Fitting a helical minibinder to a tRNA-splicing endonuclease

The surface this binder covers is a patch of helices and loops, with hydrophobic side chains among charged ones. It belongs to the tRNA-splicing endonuclease (endA) of Methanosarcina mazei, and the 81-residue minibinder meets it mainly through its second and third helices.

The target sequence is: MNLLKTQLKGDRVLAGKEAVAELYKTGYFGRPKDDGLELSLVEAAYLQSRGKLDIELEGKLLGFRAFFEQASLRQQNFELKYIVYKDLKERGYYVQPSAADFRVYPRGSHPGKSAAKIFVHVLSERQPLSVKLLQESVASAENVHKQFILAVVDEESDLTFYEIKSASPKGEMPEPFPAVKADATFLEDRVIAWDAEASGALYSRGFYGKMLDPERLQLSLVESLYLFSRGVIVVRDRKGKIFSFDEFVEKASEIEGSFLRKYSAYKALRDSGHVVKTGFKFGTHFRVYRKVESIEKIPHSEYLVNVIPEDYEFRLPVMSGAVRLANSVRKRMLFAVEKGEEVEYLDIGRVKM

The starting binder is: SPEVQEEIQKLLKEIQDLAKRAQEMGDPRAARLVQFLARNIKWFLERLLETGDELLLELAKQMIKRLEQRVKQLEQQAEEG

Predicted starting complex, target first:
Amino acid sequence: MNLLKTQLKGDRVLAGKEAVAELYKTGYFGRPKDDGLELSLVEAAYLQSRGKLDIELEGKLLGFRAFFEQASLRQQNFELKYIVYKDLKERGYYVQPSAADFRVYPRGSHPGKSAAKIFVHVLSERQPLSVKLLQESVASAENVHKQFILAVVDEESDLTFYEIKSASPKGEMPEPFPAVKADATFLEDRVIAWDAEASGALYSRGFYGKMLDPERLQLSLVESLYLFSRGVIVVRDRKGKIFSFDEFVEKASEIEGSFLRKYSAYKALRDSGHVVKTGFKFGTHFRVYRKVESIEKIPHSEYLVNVIPEDYEFRLPVMSGAVRLANSVRKRMLFAVEKGEEVEYLDIGRVKM
Amino acid sequence: SPEVQEEIQKLLKEIQDLAKRAQEMGDPRAARLVQFLARNIKWFLERLLETGDELLLELAKQMIKRLEQRVKQLEQQAEEG
Repeated sequence: MNLLKTQLKGDRVLAGKEAVAELYKTGYFGRPKDDGLELSLVEAAYLQSRGKLDIELEGKLLGFRAFFEQASLRQQNFELKYIVYKDLKERGYYVQPSAADFRVYPRGSHPGKSAAKIFVHVLSERQPLSVKLLQESVASAENVHKQFILAVVDEESDLTFYEIKSASPKGEMPEPFPAVKADATFLEDRVIAWDAEASGALYSRGFYGKMLDPERLQLSLVESLYLFSRGVIVVRDRKGKIFSFDEFVEKASEIEGSFLRKYSAYKALRDSGHVVKTGFKFGTHFRVYRKVESIEKIPHSEYLVNVIPEDYEFRLPVMSGAVRLANSVRKRMLFAVEKGEEVEYLDIGRVKM
Repeated sequence: SPEVQEEIQKLLKEIQDLAKRAQEMGDPRAARLVQFLARNIKWFLERLLETGDELLLELAKQMIKRLEQRVKQLEQQAEEG
């Protein structure tokens, strides 16, 4: 009935050989060593809070407050990691702390039964999240066939979990362009195609734009440059002069923030066989359809897409809002990362642990 | 027409050279814009190979000339800086 005596040393808590049987073999806490059991700071704090061990520093017994304050000085983000560790333990998970963050076993499994299948990274809602580092972390987890989860701790210490995956969305739309050519005019903040036959084909077979009336097609600026770049339309100003691409891009960029980046993702999604429409009503750049067979039977779109540069840093409250909205309408939230000529996708979704 | 297709191939080479020259200038924002424009002109030329539309070929030549002028201006600025 005596509590295990342990010693705080560096960023670890050391226990004798008796702790292997009492803590490791019963609950898989810590890491067995030749001369006992080595506990991480979060494991030690959790076990102390449950009355399972006493912790000494240089012969002095530490209460929970004193130990917690010591652990906070010795490990970056200790408080956040403890909140997440405690929550996962209380949910019934086996959790292995590591130098990065946590390796977690799926429900119904433990270290003696299977490998950890889940990597969990811990952040505060106030901390920026580099897209570049996130892509690297996700790739590392996927290279060893593991799920990557971000645990976000808010200011009230509530947790939200996100699954983050690389994605390669592919559509099922048939061959690209209707064999048509249309004259179009750039008016104010959009483009009008005037030819009734070409407009009808672009709308009903390509699912471009919106018919202004039975004969005329209204196009967005990204749709217009895409069709213009393929020679499907020719875009003129009000005086009848044909735009060069640099003139078009200059005017479009004055109207739309981040036009170049938005267009690069638009083209990538269209080229991979999708129908791509504005996501404005969802607060995103695009809503994306894997397949549309007819204008009369438009399915629900599968993805919402926001486009970001490769040096982007997420603000987590903004990311949370986008993901939550997508989940509420049963869509996947994709972040298209523009890398020069290429676009790479992150699929970010809220999950329950 | 073989003559139009040969000219389009020469224009594709010109576009590739312009994109490379812009990348070597060390101004990443200007290089990105030139490469974006070059990609769109390249797609336009690839469509012309399929159609042989000579009106669009003249438009492509005008766009390449404008891009070349932009690259030359950027090169002169880099030499003066």

Every structure and binding outcome here is computed, not measured. Each variant is built from, and compared with, the best design so far, called the template. All substitutions are in the binder.

What does Asn40Ile do on helix 2, where the asparagine hydrogen-bonds to target Ser229 and Tyr263 and rests against Phe245? Predicted binding is about the same, so the template stays. The isoleucine lies against target Leu225, Ser229 and Phe245, and this packing may roughly repay the lost hydrogen bonds.

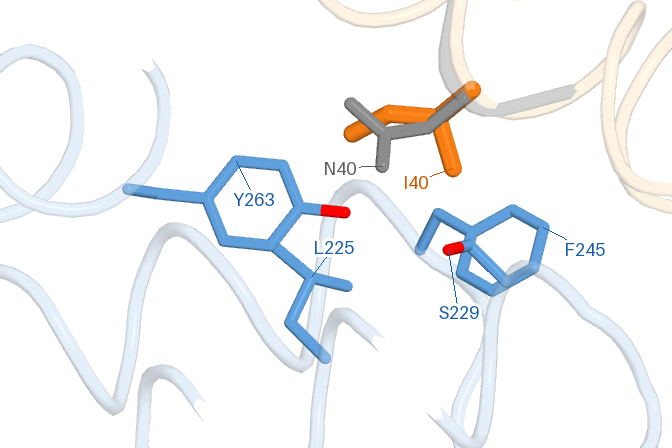
Asn40Ile, with the old side chain in gray, the new one in orange, and target Leu225, Ser229, Phe245 and Tyr263 in blue. Each close-up shows one of several predicted models, with close polar atoms joined by dashes; the text goes by what most predictions agree on, which may be fewer bonds.

How does Phe36Tyr fare, adding a hydroxyl to a helix 2 ring that sits among target Leu225, Val249, Leu260 and Tyr263? The variant is far less likely to bind, by the model, and is dropped. The binder can no longer be placed reliably, perhaps because this largely hydrophobic pocket cannot accommodate a buried hydroxyl.

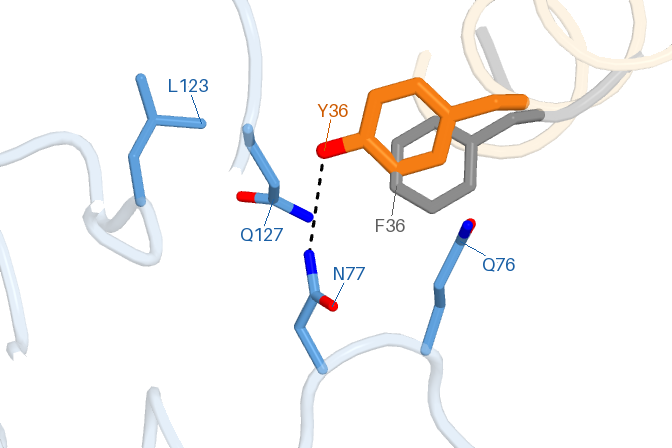
Phe36Tyr, shown with target Gln76, Asn77, Leu123 and Gln127.

What follows from Asn40Ala+Trp43Leu+Met63Phe? Besides the hydrogen-bonding asparagine, this replaces a helix 2 tryptophan lying against target Tyr263 and Lys267 and a helix 3 methionine touching Ser244 and Phe245. It is predicted to bind far worse, and the template stands. Binder Ala40 reaches only target Phe245, Leu43 just grazes the surface, and Phe63 keeps the methionine's partners while adding target Phe228. The smaller side chains on helix 2 probably leave the interface underfilled.

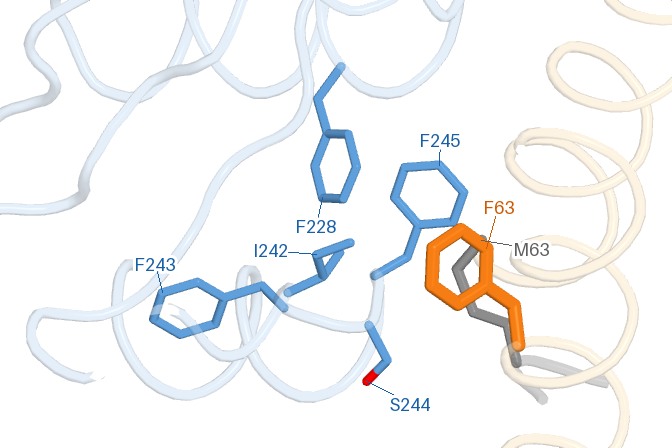
Met63Phe beside target Phe228, Ser244 and Phe245.

What if the same asparagine, tryptophan and methionine instead undergo Asn40Ile+Trp43Glu+Met63Phe? This variant is predicted to bind far better and becomes the template. Binder Ile40 nestles against target Leu225 and Phe245, Glu43 forms salt bridges with target Arg230 and Lys267, and Phe63 contacts the same residues as in the previous variant. Placing an acid between basic residues is a plausible source of the gain, despite target Asp271 nearby. Glu43 is not tested alone, however, so the credit belongs to the combination.

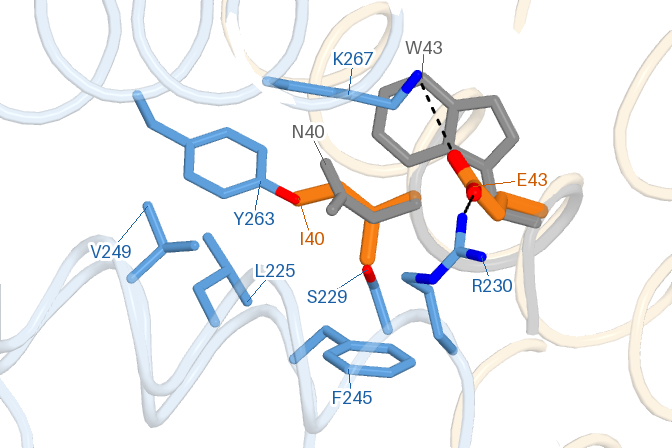
Asn40Ile and Trp43Glu with target Leu225, Arg230, Phe245, Tyr263 and Lys267.

What comes of Met25Leu+Gln35Arg, on helices 1 and 2, where neither original residue keeps a steady hold on the target? The model finds binding about as likely as before, and neither substitution is kept. Binder Arg35 gains a salt bridge to target Glu341, but Ile41 and Phe63 lose some packing, which may offset it.

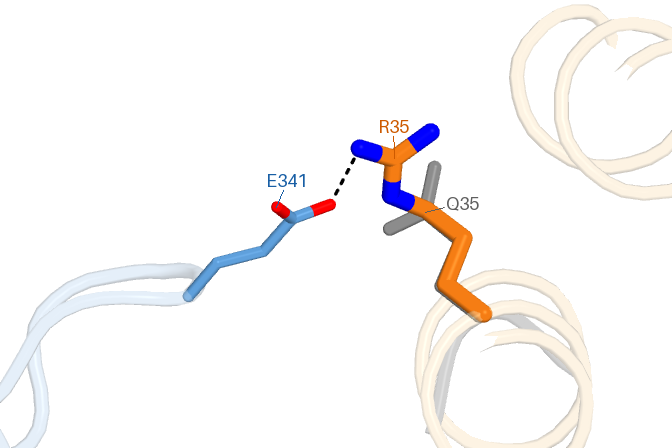
Gln35Arg beside target Glu341.

How does the interface respond to Glu43Tyr+Phe44Leu+Phe63Trp? In the template, Glu43 pairs with target Arg230 and Lys267, Phe44 touches target Phe245 and shares a backbone hydrogen bond with Ser229, and Phe63 covers target Ser244 and Phe245. Predicted binding is far worse, and the variant is discarded. With no trustworthy arrangement of the complex, the cause is uncertain. Losing the negative charge while reshaping the packing around target Phe245 could be responsible.

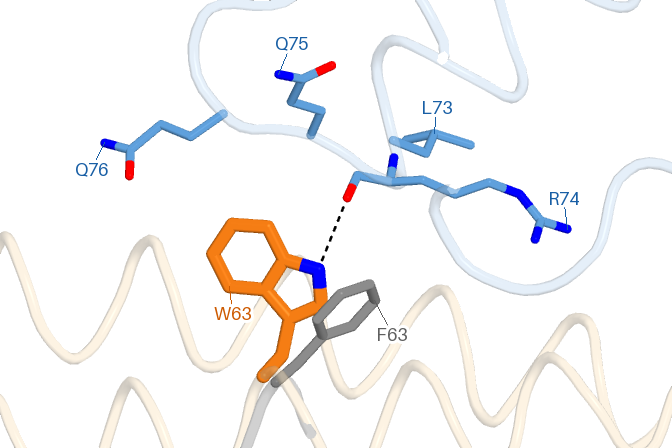
Phe63Trp, shown with target Leu73, Arg74, Gln75 and Gln76.

What about Val4Ile+Met25Leu, at helix 1 positions that make no lasting contact with the target? The variant is slightly more likely to bind, by the model, and takes over as the template. Neither new side chain engages the target, so the contacts do not explain this small gain.

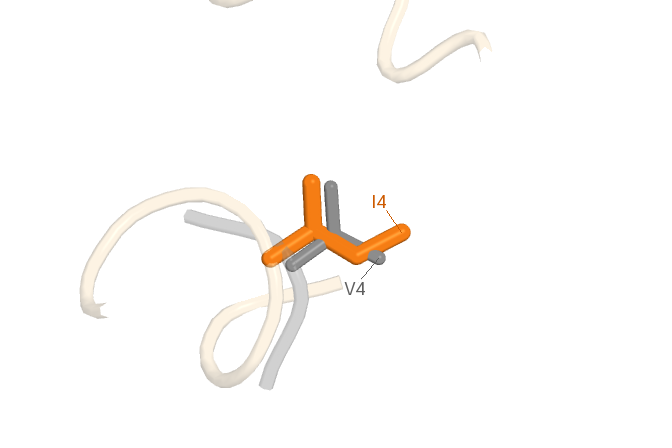
Val4Ile, with no target residue near enough to draw.

Where does Ile4Phe+Gln23Lys+Arg39Met lead, given that the first two positions lie off the interface on helix 1, while Arg39 on helix 2 leans on target Glu341? It is predicted to bind worse and is set aside. Binder Met39 meets target Lys267 instead, Lys23 only brushes target Glu341, and Phe4 finds no partner. Some packing against target Lys181 also disappears. Removing a positive charge near Glu341 may contribute.

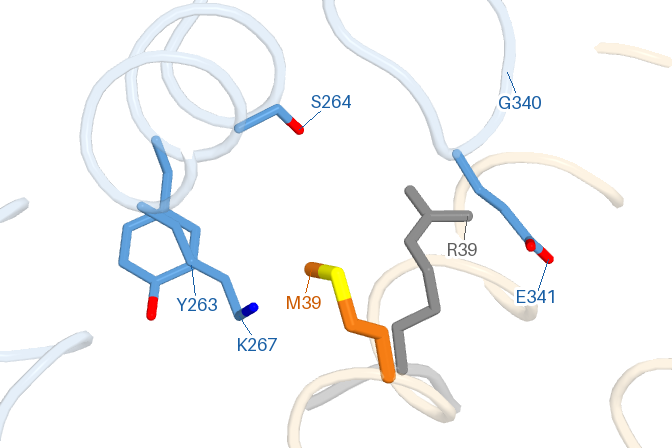
Arg39Met with target Tyr263, Lys267 and Glu341.

What happens with Arg29Met+Arg39Met+Gln77Arg, which replaces that same arginine along with residues on helices 2 and 3 that lack steady target contacts? By the model, binding is less likely, so the template is unchanged. Binder Met39 again trades target Glu341 for Lys267, while Met29 and Arg77 stay off the interface. Suspicion falls on the shared substitution, though neither variant isolates it.

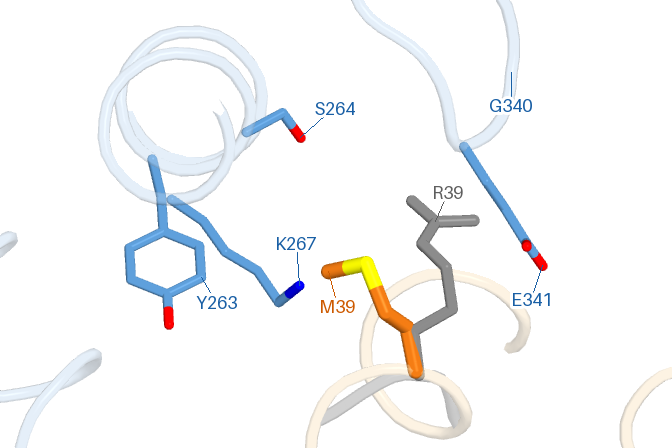
Arg39Met near target Ser264, Lys267 and Glu341.

What is the effect of Leu55Phe on helix 3, where the leucine only skims target Lys181? Predicted binding hardly moves, and the leucine stays. The ring rests against target Lys181 and Ile242, but binder Phe44 loses its backbone hydrogen bond to target Ser229, so the effects may cancel.

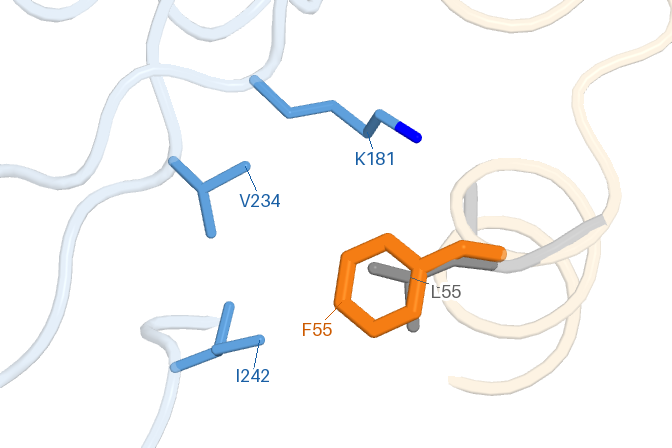
Leu55Phe with target Lys181, Val234 and Ile242.

What does Arg39Met do alone, replacing the side chain next to target Glu341? The variant is predicted to bind worse and is not kept. The methionine settles against target Tyr263 and Lys267, and binder Ile41 loses touch with target Phe245. On this template the substitution itself is costly, plausibly because the new packing does not make up for the contacts lost.

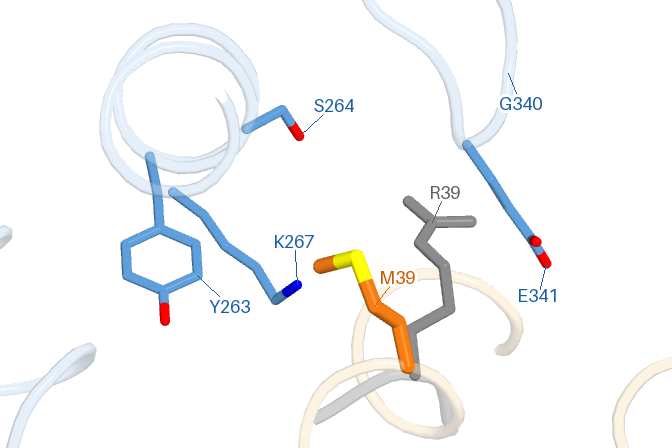
Arg39Met among target Tyr263, Ser264, Lys267 and Glu341.

How does Gln35Arg+Arg39Met+Thr51Tyr compare? All three lie on helix 2, where Gln35 has no steady partner, Arg39 touches target Glu341, and Thr51 scarcely reaches target Ala179. Predicted binding is level with that of the template, which remains in place. Binder Met39 contacts target Lys267, Arg35 brushes target Glu341, and Tyr51 sits more fully on target Ala179. The arginine, the tyrosine or both appear to offset the methionine's cost.

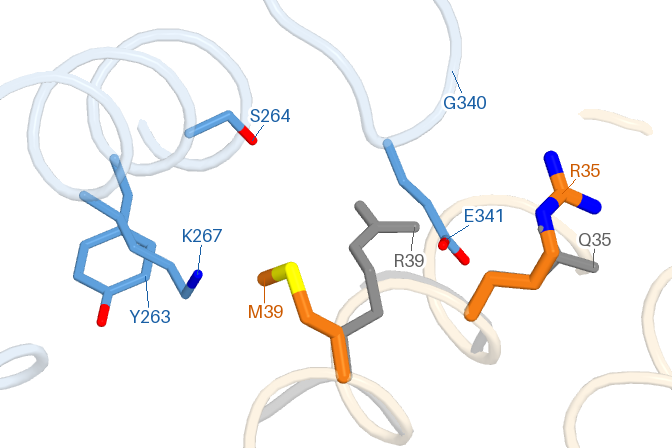
Arg39Met and Gln35Arg with target Tyr263, Lys267 and Glu341.

What results from Gln23Lys+Arg39Met+Thr51Tyr+Leu55Phe+Gln73Arg? The glutamines, on helices 1 and 3, are off the interface, Arg39 adjoins target Glu341, and Thr51 and Leu55 make glancing contact with target Ala179 and Lys181. The model predicts slightly better binding, and all five substitutions enter the template. Binder Tyr51 covers target Pro178 and Ala179, Phe55 meets target Lys181 and Ile242, and Met39 now reaches both Lys267 and Glu341 on the target. Binder Lys23 and Arg73 have no steady partners. Broader aromatic packing on the target's loops may help, but no single substitution can claim the gain.

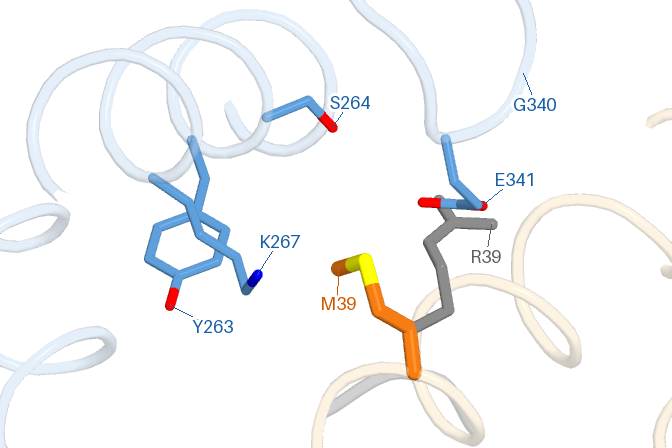
Arg39Met beside target Lys267, Gly340 and Glu341.

What does Arg32Trp+Phe63Val do, when Arg32 on helix 2 touches target Leu260 and forms a salt bridge with Glu338, and Phe63 lies over target Ser244 and Phe245? Binding becomes far less likely, by the model, and the variant is rejected. The binder is placed differently, with Trp32 on another patch that includes target Asp101, His121 and Phe148, and Val63 without a stable contact. Losing both a salt bridge and a large hydrophobic side chain probably undermines the original placement.

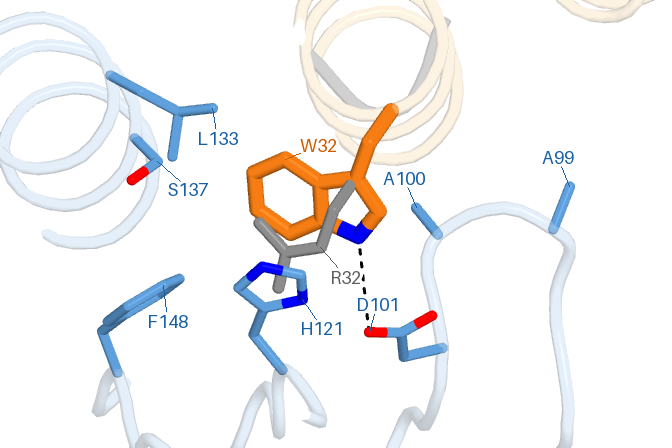
Arg32Trp, shown with target Asp101, His121, Leu133 and Phe148.

The best design overall is the template completed by Gln23Lys+Arg39Met+Thr51Tyr+Leu55Phe+Gln73Arg, which also carries Asn40Ile+Trp43Glu+Met63Phe and Val4Ile+Met25Leu. It is predicted to bind far better than the starting binder, and its interface is modelled with confidence.

Its sequence is: SPEIQEEIQKLLKEIQDLAKRAKELGDPRAARLVQFLAMIIKEFLERLLEYGDEFLLELAKQFIKRLEQRVKRLEQQAEEG

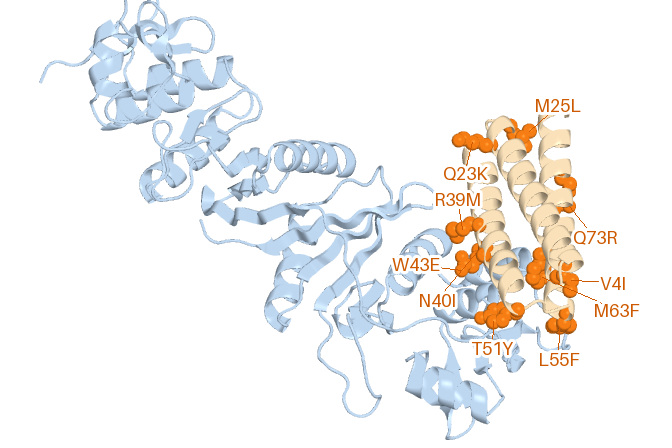
The whole final complex, with the target in pale blue, the binder in pale orange, and side chains that differ from the start as orange spheres.

What, then, does this target want from a binder? The predictions favor a well-filled hydrophobic center, with binder Leu37, Ile40, Ile41, Phe44 and Phe63 around target Phe245, and binder Phe36 in the pocket of target Leu225, Val249, Leu260 and Tyr263. Around that center they favor complementary charges: an acid at binder position 43 facing target Arg230 and Lys267, another at 53 facing Lys181, an arginine at 32 facing Glu338, and arginines at 66 and 70 facing the acidic run of Asp246, Glu247 and Glu250. Several of these positions are never varied, so their roles rest on modelled contacts alone. Aromatic residues at binder positions 51 and 55 extend the interface, with at most a slight predicted benefit in combination.

The predictions argue against tyrosine at binder position 36, and against methionine at 39 as a lone substitution. They also disfavor the combinations that put alanine at 40 with leucine at 43, replace Glu43 together with Phe44 and Phe63, or give up Arg32 and Phe63 at once.